# Substitutions in a minibinder against a Pseudomonas anti-anti-sigma factor

The target is an anti-anti-sigma factor from Pseudomonas.

Target sequence: MIAAESQNGVTRMAVQGEMTIYTAAELAAAWRPWLANPQSWELDLTQVPEMDGAGLQLLLLAQRELSAAGVALSLLATSPAVEQVLELCRLNSHFQGQHRA

Starting binder sequence: SKMKQILGQLKQLRKEAKDMIPKVEDKHKKAFKDLKGYIEDDMPMVEGFIAEGNESPKLIKFYQKDVRRYRNYLNQLIAAAQ

Structure prediction before any mutation:
Amino acid sequence: MIAAESQNGVTRMAVQGEMTIYTAAELAAAWRPWLANPQSWELDLTQVPEMDGAGLQLLLLAQRELSAAGVALSLLATSPAVEQVLELCRLNSHFQGQHRA
Amino acid sequence: SKMKQILGQLKQLRKEAKDMIPKVEDKHKKAFKDLKGYIEDDMPMVEGFIAEGNESPKLIKFYQKDVRRYRNYLNQLIAAAQ
Repeated sequence: MIAAESQNGVTRMAVQGEMTIYTAAELAAAWRPWLANPQSWELDLTQVPEMDGAGLQLLLLAQRELSAAGVALSLLATSPAVEQVLELCRLNSHFQGQHRA
Repeated sequence: SKMKQILGQLKQLRKEAKDMIPKVEDKHKKAFKDLKGYIEDDMPMVEGFIAEGNESPKLIKFYQKDVRRYRNYLNQLIAAAQ
């Protein structure tokens, strides 16, 4: 499930629930309208209790699609589970655009 | 190495997902194509970790779980397509 709104020319989006192979189709379908009218995304992933390789690849795909449209994807905040995946896969700095702490 | 074993398992799962595509009705083909794609997207990362010699226990556990989930999901898709 997602909650999204346009704010100051940016899409702010929260994902609630796991990002895994089991939820990837539902998440992709929910994301599609927001990719069709692209603004930069600011994602809140604090309510994502689990992420697997499919969830990670869906996130990477969204970033590539936004980048192709000339906008960016950044992570406002991540759950411990998401942070762990990003760290394991050496992607800590990949999604903040230019800066990640 | 366990990361090489994981890569072999991903290759097998990719082949099984691919082989189902011509065997199912058109309405089911997208799910198998999508699964094949997610498996394929894992492969360059796993290959990179093999090339670095990265065999950390946490990384192995993460990808072993991916393999298990992809297997379970493939079985679910096959059952739904019958």

All structures and binding effects described here, however plausible, are computed rather than measured.

## Round 1

What happens on changing binder lysine 58 to tryptophan and phenylalanine 62 to tryptophan?

Result: The pair is predicted to be neutral, so the starting design remains the current lead. Trp58 rests on target Leu88, which lysine only grazed. Trp62 keeps the phenylalanine's contacts, reaches target Cys89 and hydrogen-bonds to the Met51 backbone, without evident benefit.

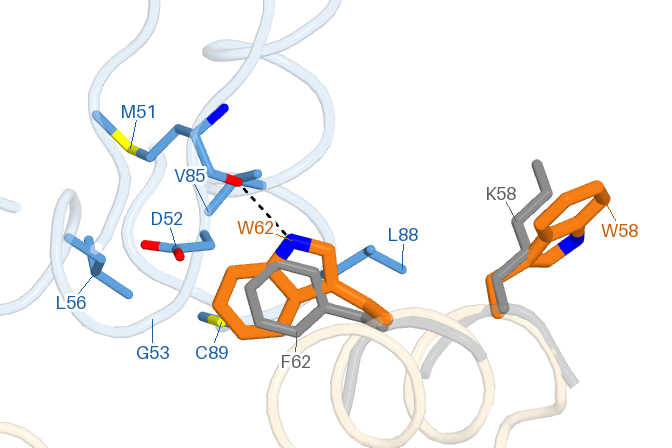
Lysine 58 to tryptophan and phenylalanine 62 to tryptophan near target Met51, Leu88 and Cys89, with old side chains gray, new ones orange and target residues blue. Each close-up shows one of several predicted models, with close polar atoms joined by dashes; the text goes by what most predictions agree on, which may be fewer bonds.

## Round 2

How does the binder fare with leucine 59 to tyrosine and tyrosine 73 to isoleucine?

Result: It is expected to be a far weaker binder and is discarded. Tyr59 keeps target Leu88 and adds Glu87 and Leu91, while Ile73 still meets Ile21 and Tyr22. Binder Met45 leaves target Leu56 and Cys89, suggesting disturbed packing, but neither substitution can be blamed alone.

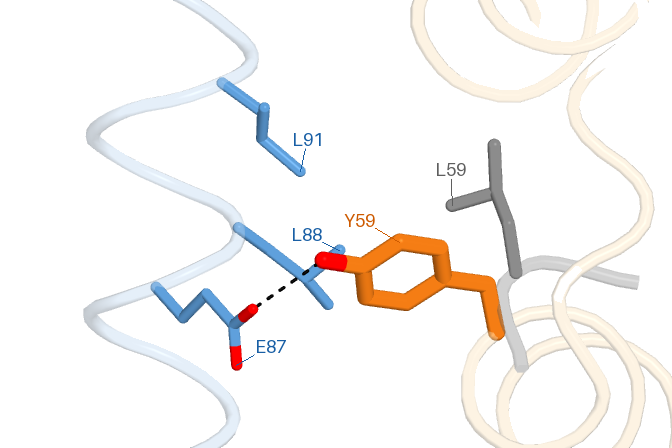
Leucine 59 to tyrosine beside target Glu87, Leu88 and Leu91.

## Round 3

What follows from changing binder glutamate 52 to glutamine?

Result: The substitution is predicted to be harmless, but is not kept. Removing the charge costs a salt bridge with target Arg90, which therefore seems to contribute little.

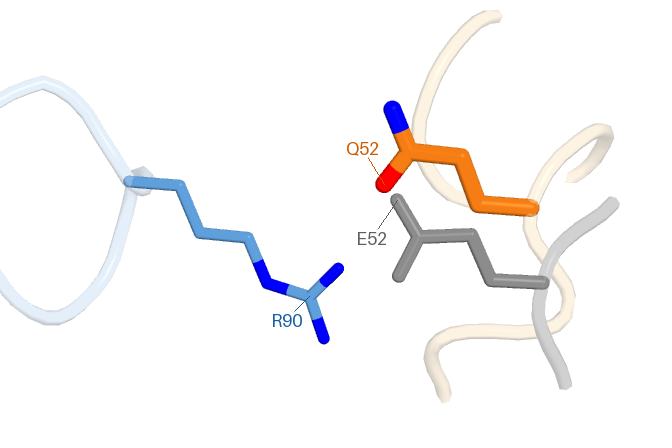
Glutamate 52 to glutamine beside target Arg90.

## Round 4

What if the binder combines aspartate 41 to asparagine with tyrosine 70 to tryptophan?

Result: The predicted effect is neutral, and the current lead stands. Asn41 stays against target Gln57 and adds a backbone hydrogen bond. Trp70 extends from target Ile21 onto Gly53 and Ala54, so a larger aromatic ring apparently fits.

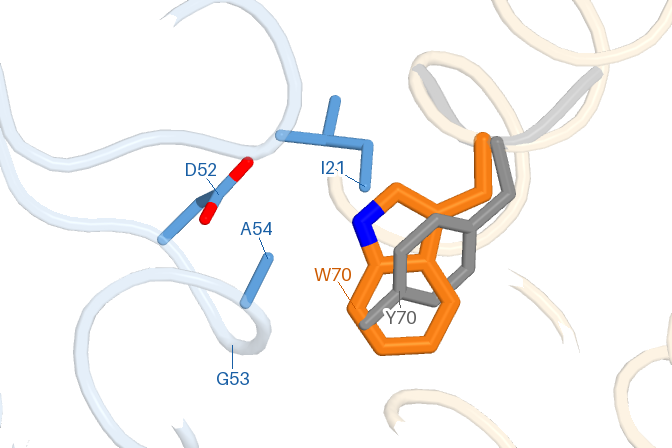
Tyrosine 70 to tryptophan near target Ile21, Gly53 and Ala54.

## Round 5

What does changing binder tyrosine 73 to glycine do?

Result: It is predicted to improve binding, and this variant becomes the current lead. Glycine gives up the ring's contacts with target Ile21 and Tyr22, while binder Arg69 gains contact with Ile21 and binder Leu35 loses it. These contacts do not readily explain the improvement.

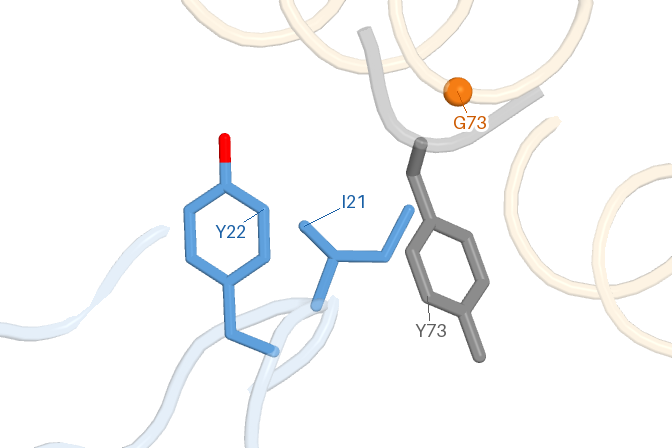
Tyrosine 73 to glycine beside target Ile21 and Tyr22.

## Round 6

How do aspartate 66 to threonine and arginine 69 to histidine together affect the binder?

Result: The pair is predicted to be beneficial, and both join Gly73 in the current lead. Thr66 keeps the hydrogen bond to the target's Gly53 backbone while removing a negative charge near Asp52, plausibly easing repulsion. His69 trades salt bridges with target Glu50 and Asp52 for a hydrogen bond to Asp52, and stays against Tyr22. This round cannot divide the credit.

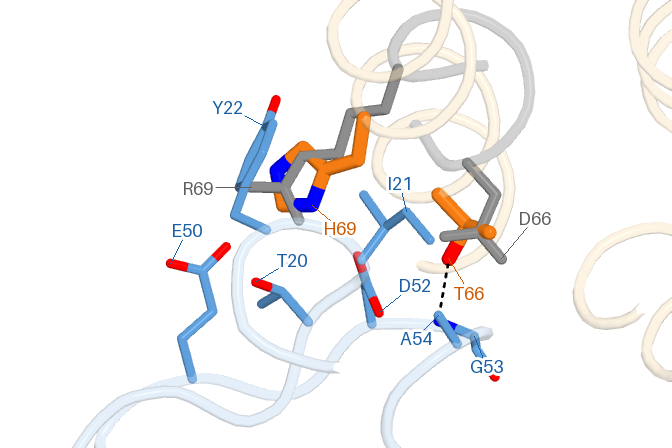
Aspartate 66 to threonine and arginine 69 to histidine near target Tyr22, Glu50, Asp52 and Gly53.

## Round 7

What comes of changing binder histidine 69 to tyrosine?

Result: A neutral effect is predicted, so His69 stays. Tyrosine keeps target Tyr22 and Asp52, reaches Thr20 and moves the hydrogen bond from Asp52 to Glu50, apparently an even exchange.

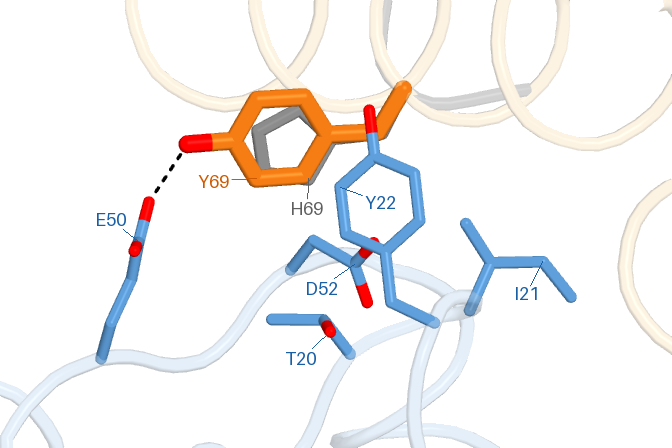
Histidine 69 to tyrosine near target Thr20, Tyr22, Glu50 and Asp52.

## Round 8

How does the binder respond to tyrosine 70 to arginine?

Result: The substitution is predicted to be strongly deleterious and is dropped. Tyrosine lies against target Ile21 and Ala54 and hydrogen-bonds to the Ala54 backbone, whereas arginine only skims them. Binder Tyr38 also loses both residues. A flexible, charged side chain probably suits this nonpolar patch poorly.

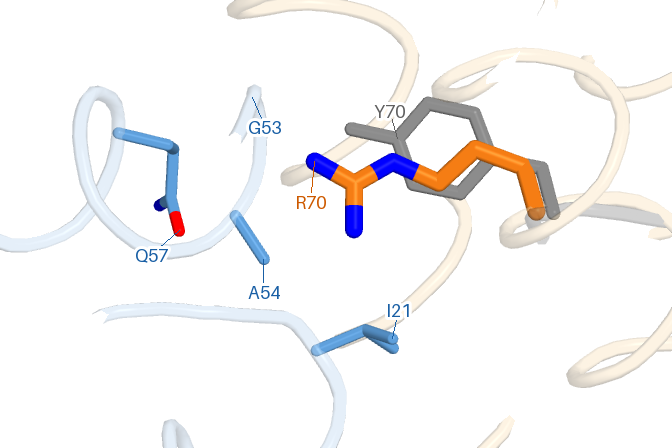
Tyrosine 70 to arginine near target Ile21, Gly53, Ala54 and Gln57, with the old binder overlaid on the new pose.

## Round 9

What if binder asparagine 54 to glycine accompanies tyrosine 70 to arginine?

Result: A much weaker binder is again expected, and neither is kept. Binder position 54, in a loop, only brushes target Arg90 with either residue. Arg70 again forfeits the tyrosine's packing and hydrogen bond, making it the likely cause given round 8.

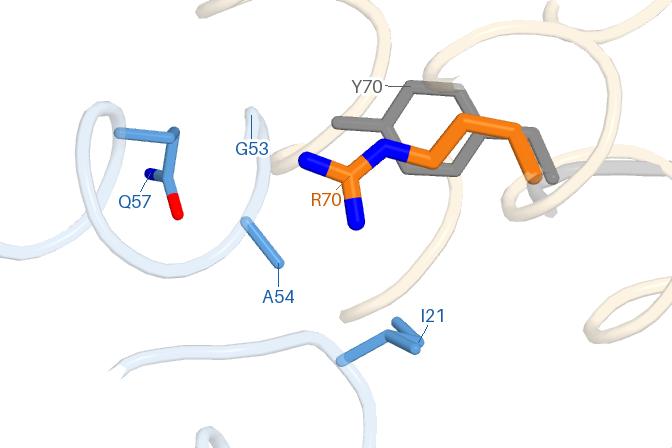
Tyrosine 70 to arginine near target Ile21 and Ala54, with the old binder superimposed on the new pose.

## Round 10

What is the effect of binder glutamine 76 to valine?

Result: It is predicted to be neutral, leaving the current lead unchanged. Glutamine hardly reaches target Tyr22 and valine makes no lasting contact, so there seems little to lose.

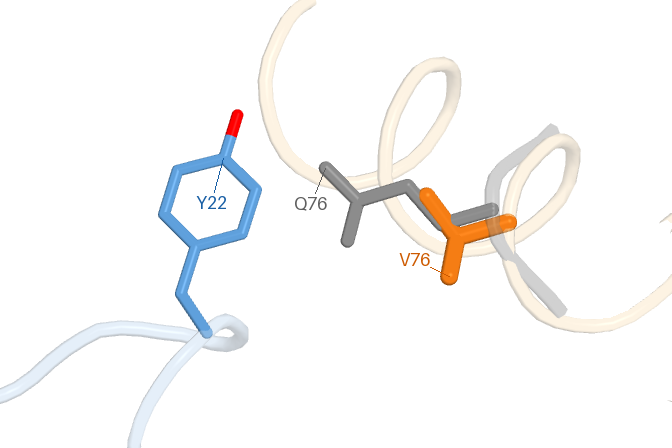
Glutamine 76 to valine near target Tyr22.

## Round 11

What happens on returning binder histidine 69 to arginine?

Result: This is predicted to impair binding severely, and His69 is retained. Arginine regains salt bridges with target Glu50 and Asp52, but binder Lys65 loses its contacts with target Met51 and Asp52, and binder Asn72 its hydrogen bond to target Tyr22. With Thr66 present, arginine may cost its neighbors more than its charge repays.

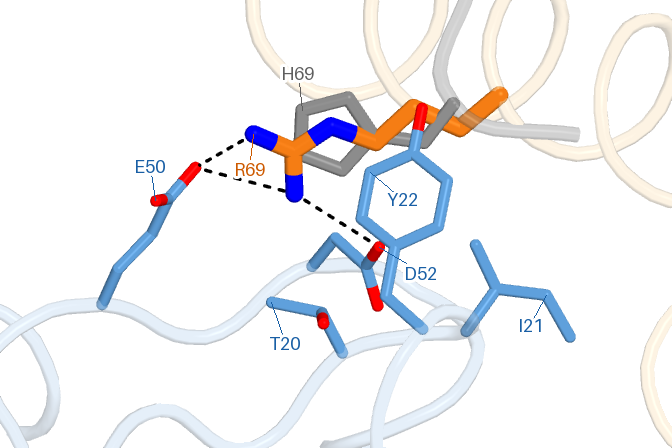
Histidine 69 to arginine near target Tyr22, Glu50 and Asp52.

## Round 12

How does tyrosine 38 to phenylalanine affect the binder?

Result: The change is predicted to be harmless, though it is not adopted. Both rings cover target Ile21, Ala24, Ala54 and Leu58, suggesting that the hydroxyl is dispensable on this nonpolar surface.

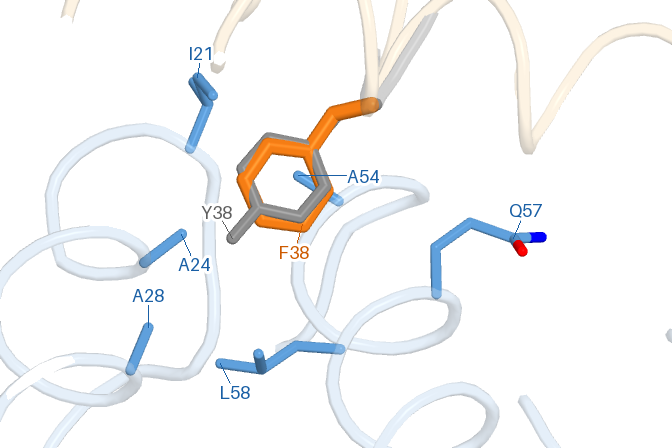
Tyrosine 38 to phenylalanine near target Ile21, Ala24, Ala54 and Leu58.

## Round 13

What about binder histidine 69 to asparagine?

Result: Predicted binding is about the same, and the current lead holds. Asparagine hydrogen-bonds to target Tyr22 as well as Asp52. Like histidine and tyrosine, it offers a hydrogen bond without a fixed positive charge, which may matter more than having a ring.

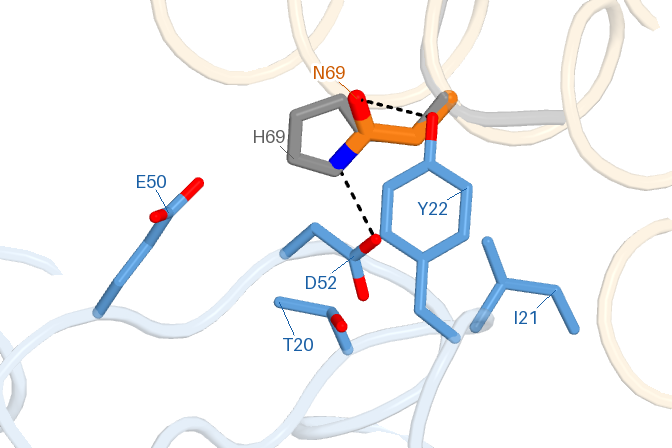
Histidine 69 to asparagine near target Tyr22 and Asp52.

## Round 14

What follows from pairing binder leucine 59 to phenylalanine with asparagine 72 to glutamate?

Result: Together they are predicted to be neutral, and neither is carried forward. Phe59 keeps target Leu88 and picks up Cys89, which binder Phe49 loses, perhaps canceling any gain. Glu72 preserves the hydrogen bond and packing with target Tyr22.

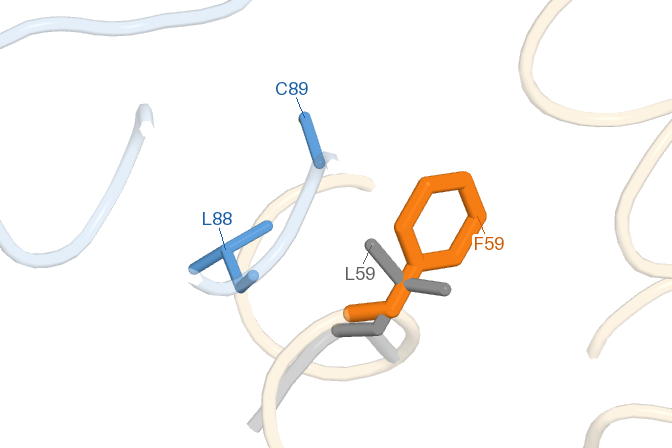
Leucine 59 to phenylalanine beside target Leu88 and Cys89.

## Round 15

How does the binder fare with leucine 35 to glycine?

Result: The substitution is predicted to be harmless, but Leu35 stays. Glycine nearly abandons the leucine's contact with target Ile21, possibly at little cost because binder Tyr38 and Tyr70 also cover that residue.

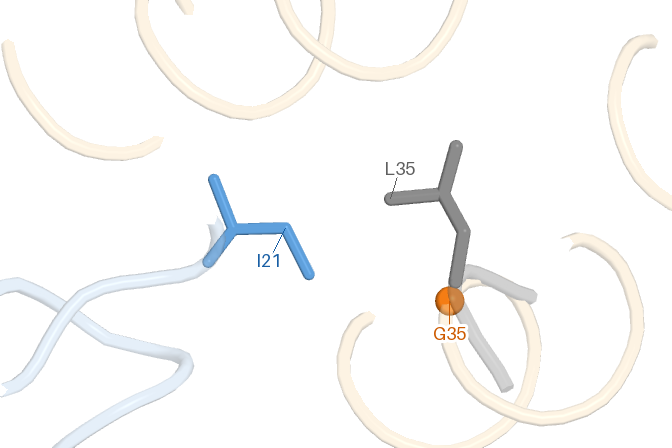
Leucine 35 to glycine beside target Ile21.

## Round 16

What does changing binder tyrosine 38 to isoleucine do?

Result: Neither a stronger nor a weaker binder is expected, so Tyr38 remains. Isoleucine keeps target Ala54 but loses Ile21, Ala24 and Leu58. The ring's broad coverage seems less important than it looks.

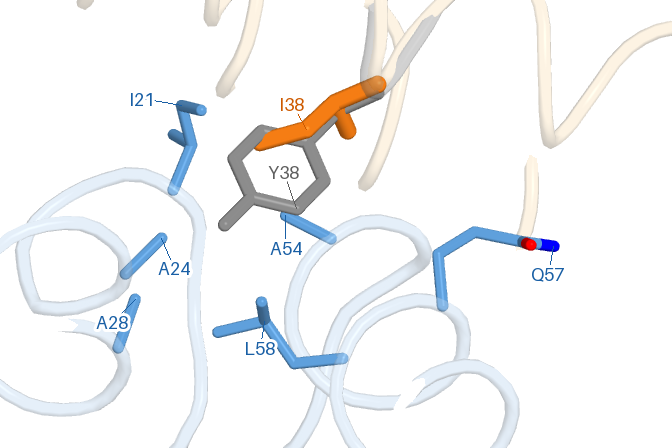
Tyrosine 38 to isoleucine near target Ile21, Ala24, Ala54 and Leu58.

## Round 17

What comes of changing binder aspartate 41 to arginine?

Result: The charge reversal is predicted to be neutral and is not kept. Arginine stays on target Gln57 and reaches Leu61, but its charge nears target Arg64, which may offset the added packing.

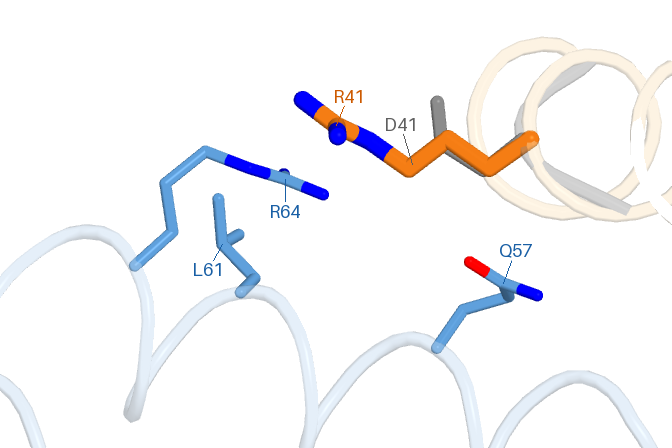
Aspartate 41 to arginine near target Gln57, Leu61 and Arg64.

## Round 18

What if the binder takes histidine 69 to tyrosine and tyrosine 70 to valine?

Result: The pair is predicted to be very harmful and is discarded. Tyr69 repeats its contacts from round 7, where it was neutral, pointing to Val70. Valine scarcely reaches target Ile21 and loses both the packing and the hydrogen bond with Ala54, probably being too short to replace the ring.

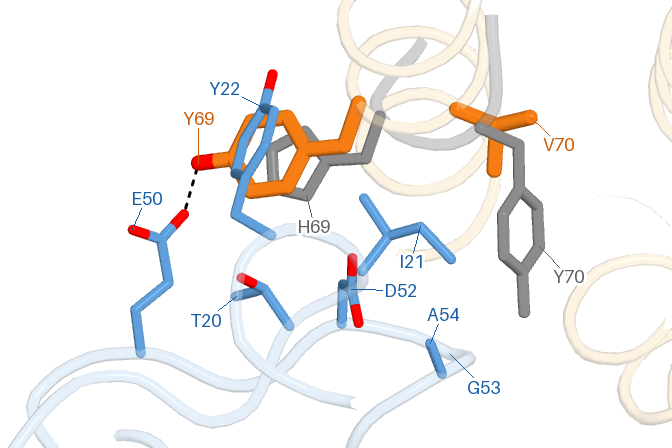
Histidine 69 to tyrosine and tyrosine 70 to valine near target Ile21, Tyr22, Glu50 and Ala54.

## Round 19

What is the effect of binder glutamine 76 to leucine?

Result: It is predicted to be neutral, and the current lead stands. Leucine settles against target Tyr22, which glutamine only grazed, but the contact apparently adds little.

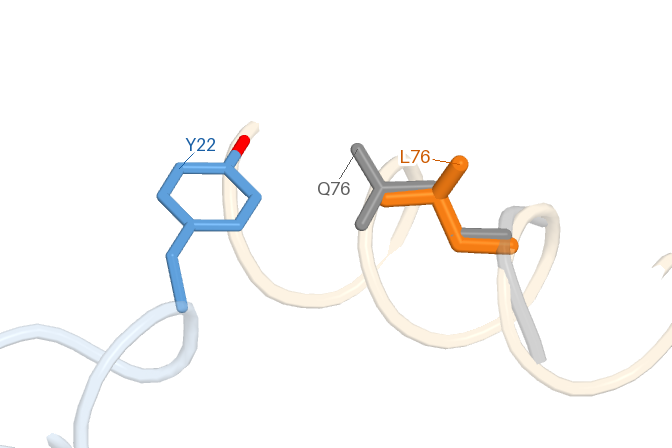
Glutamine 76 to leucine beside target Tyr22.

## What the target wants from a binder

The best design is that of round 6, carrying aspartate 66 to threonine, arginine 69 to histidine and tyrosine 73 to glycine. It is expected to be a far stronger binder than the starting design, and its interface is modeled with confidence.

Final binder sequence: SKMKQILGQLKQLRKEAKDMIPKVEDKHKKAFKDLKGYIEDDMPMVEGFIAEGNESPKLIKFYQKTVRHYRNGLNQLIAAAQ

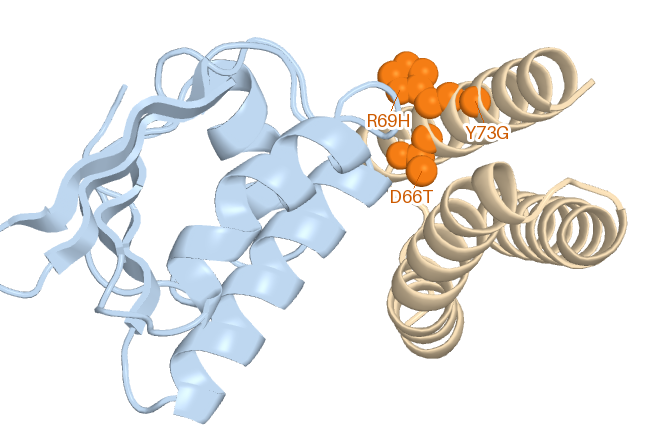
The whole final complex, with the target pale blue, the binder pale orange and side chains that differ from the start as orange spheres.

The predictions are most demanding along the binder's third helix. At position 70 they favor a large aromatic ring against target Ile21 and Ala54. At 69 they favor histidine, tyrosine or asparagine, touching target Tyr22 and hydrogen-bonding to Asp52 or Glu50. These accompany an uncharged threonine at 66, bonded to the target's Gly53 backbone, though its separate benefit is not established. Glycine is preferred to tyrosine at 73, for unclear reasons.

Binder Met45, Phe49, Leu59 and Phe62 supply nonpolar packing around target Leu56, Val85, Leu88 and Cys89, but variants with larger residues at 59 or 62 bring no predicted gain. Binder positions 35, 38, 41, 52 and 76 tolerate the substitutions tried. The predictions argue against arginine or valine at 70, against combining Tyr59 with Ile73, and against Arg69 alongside Thr66, despite its salt bridges.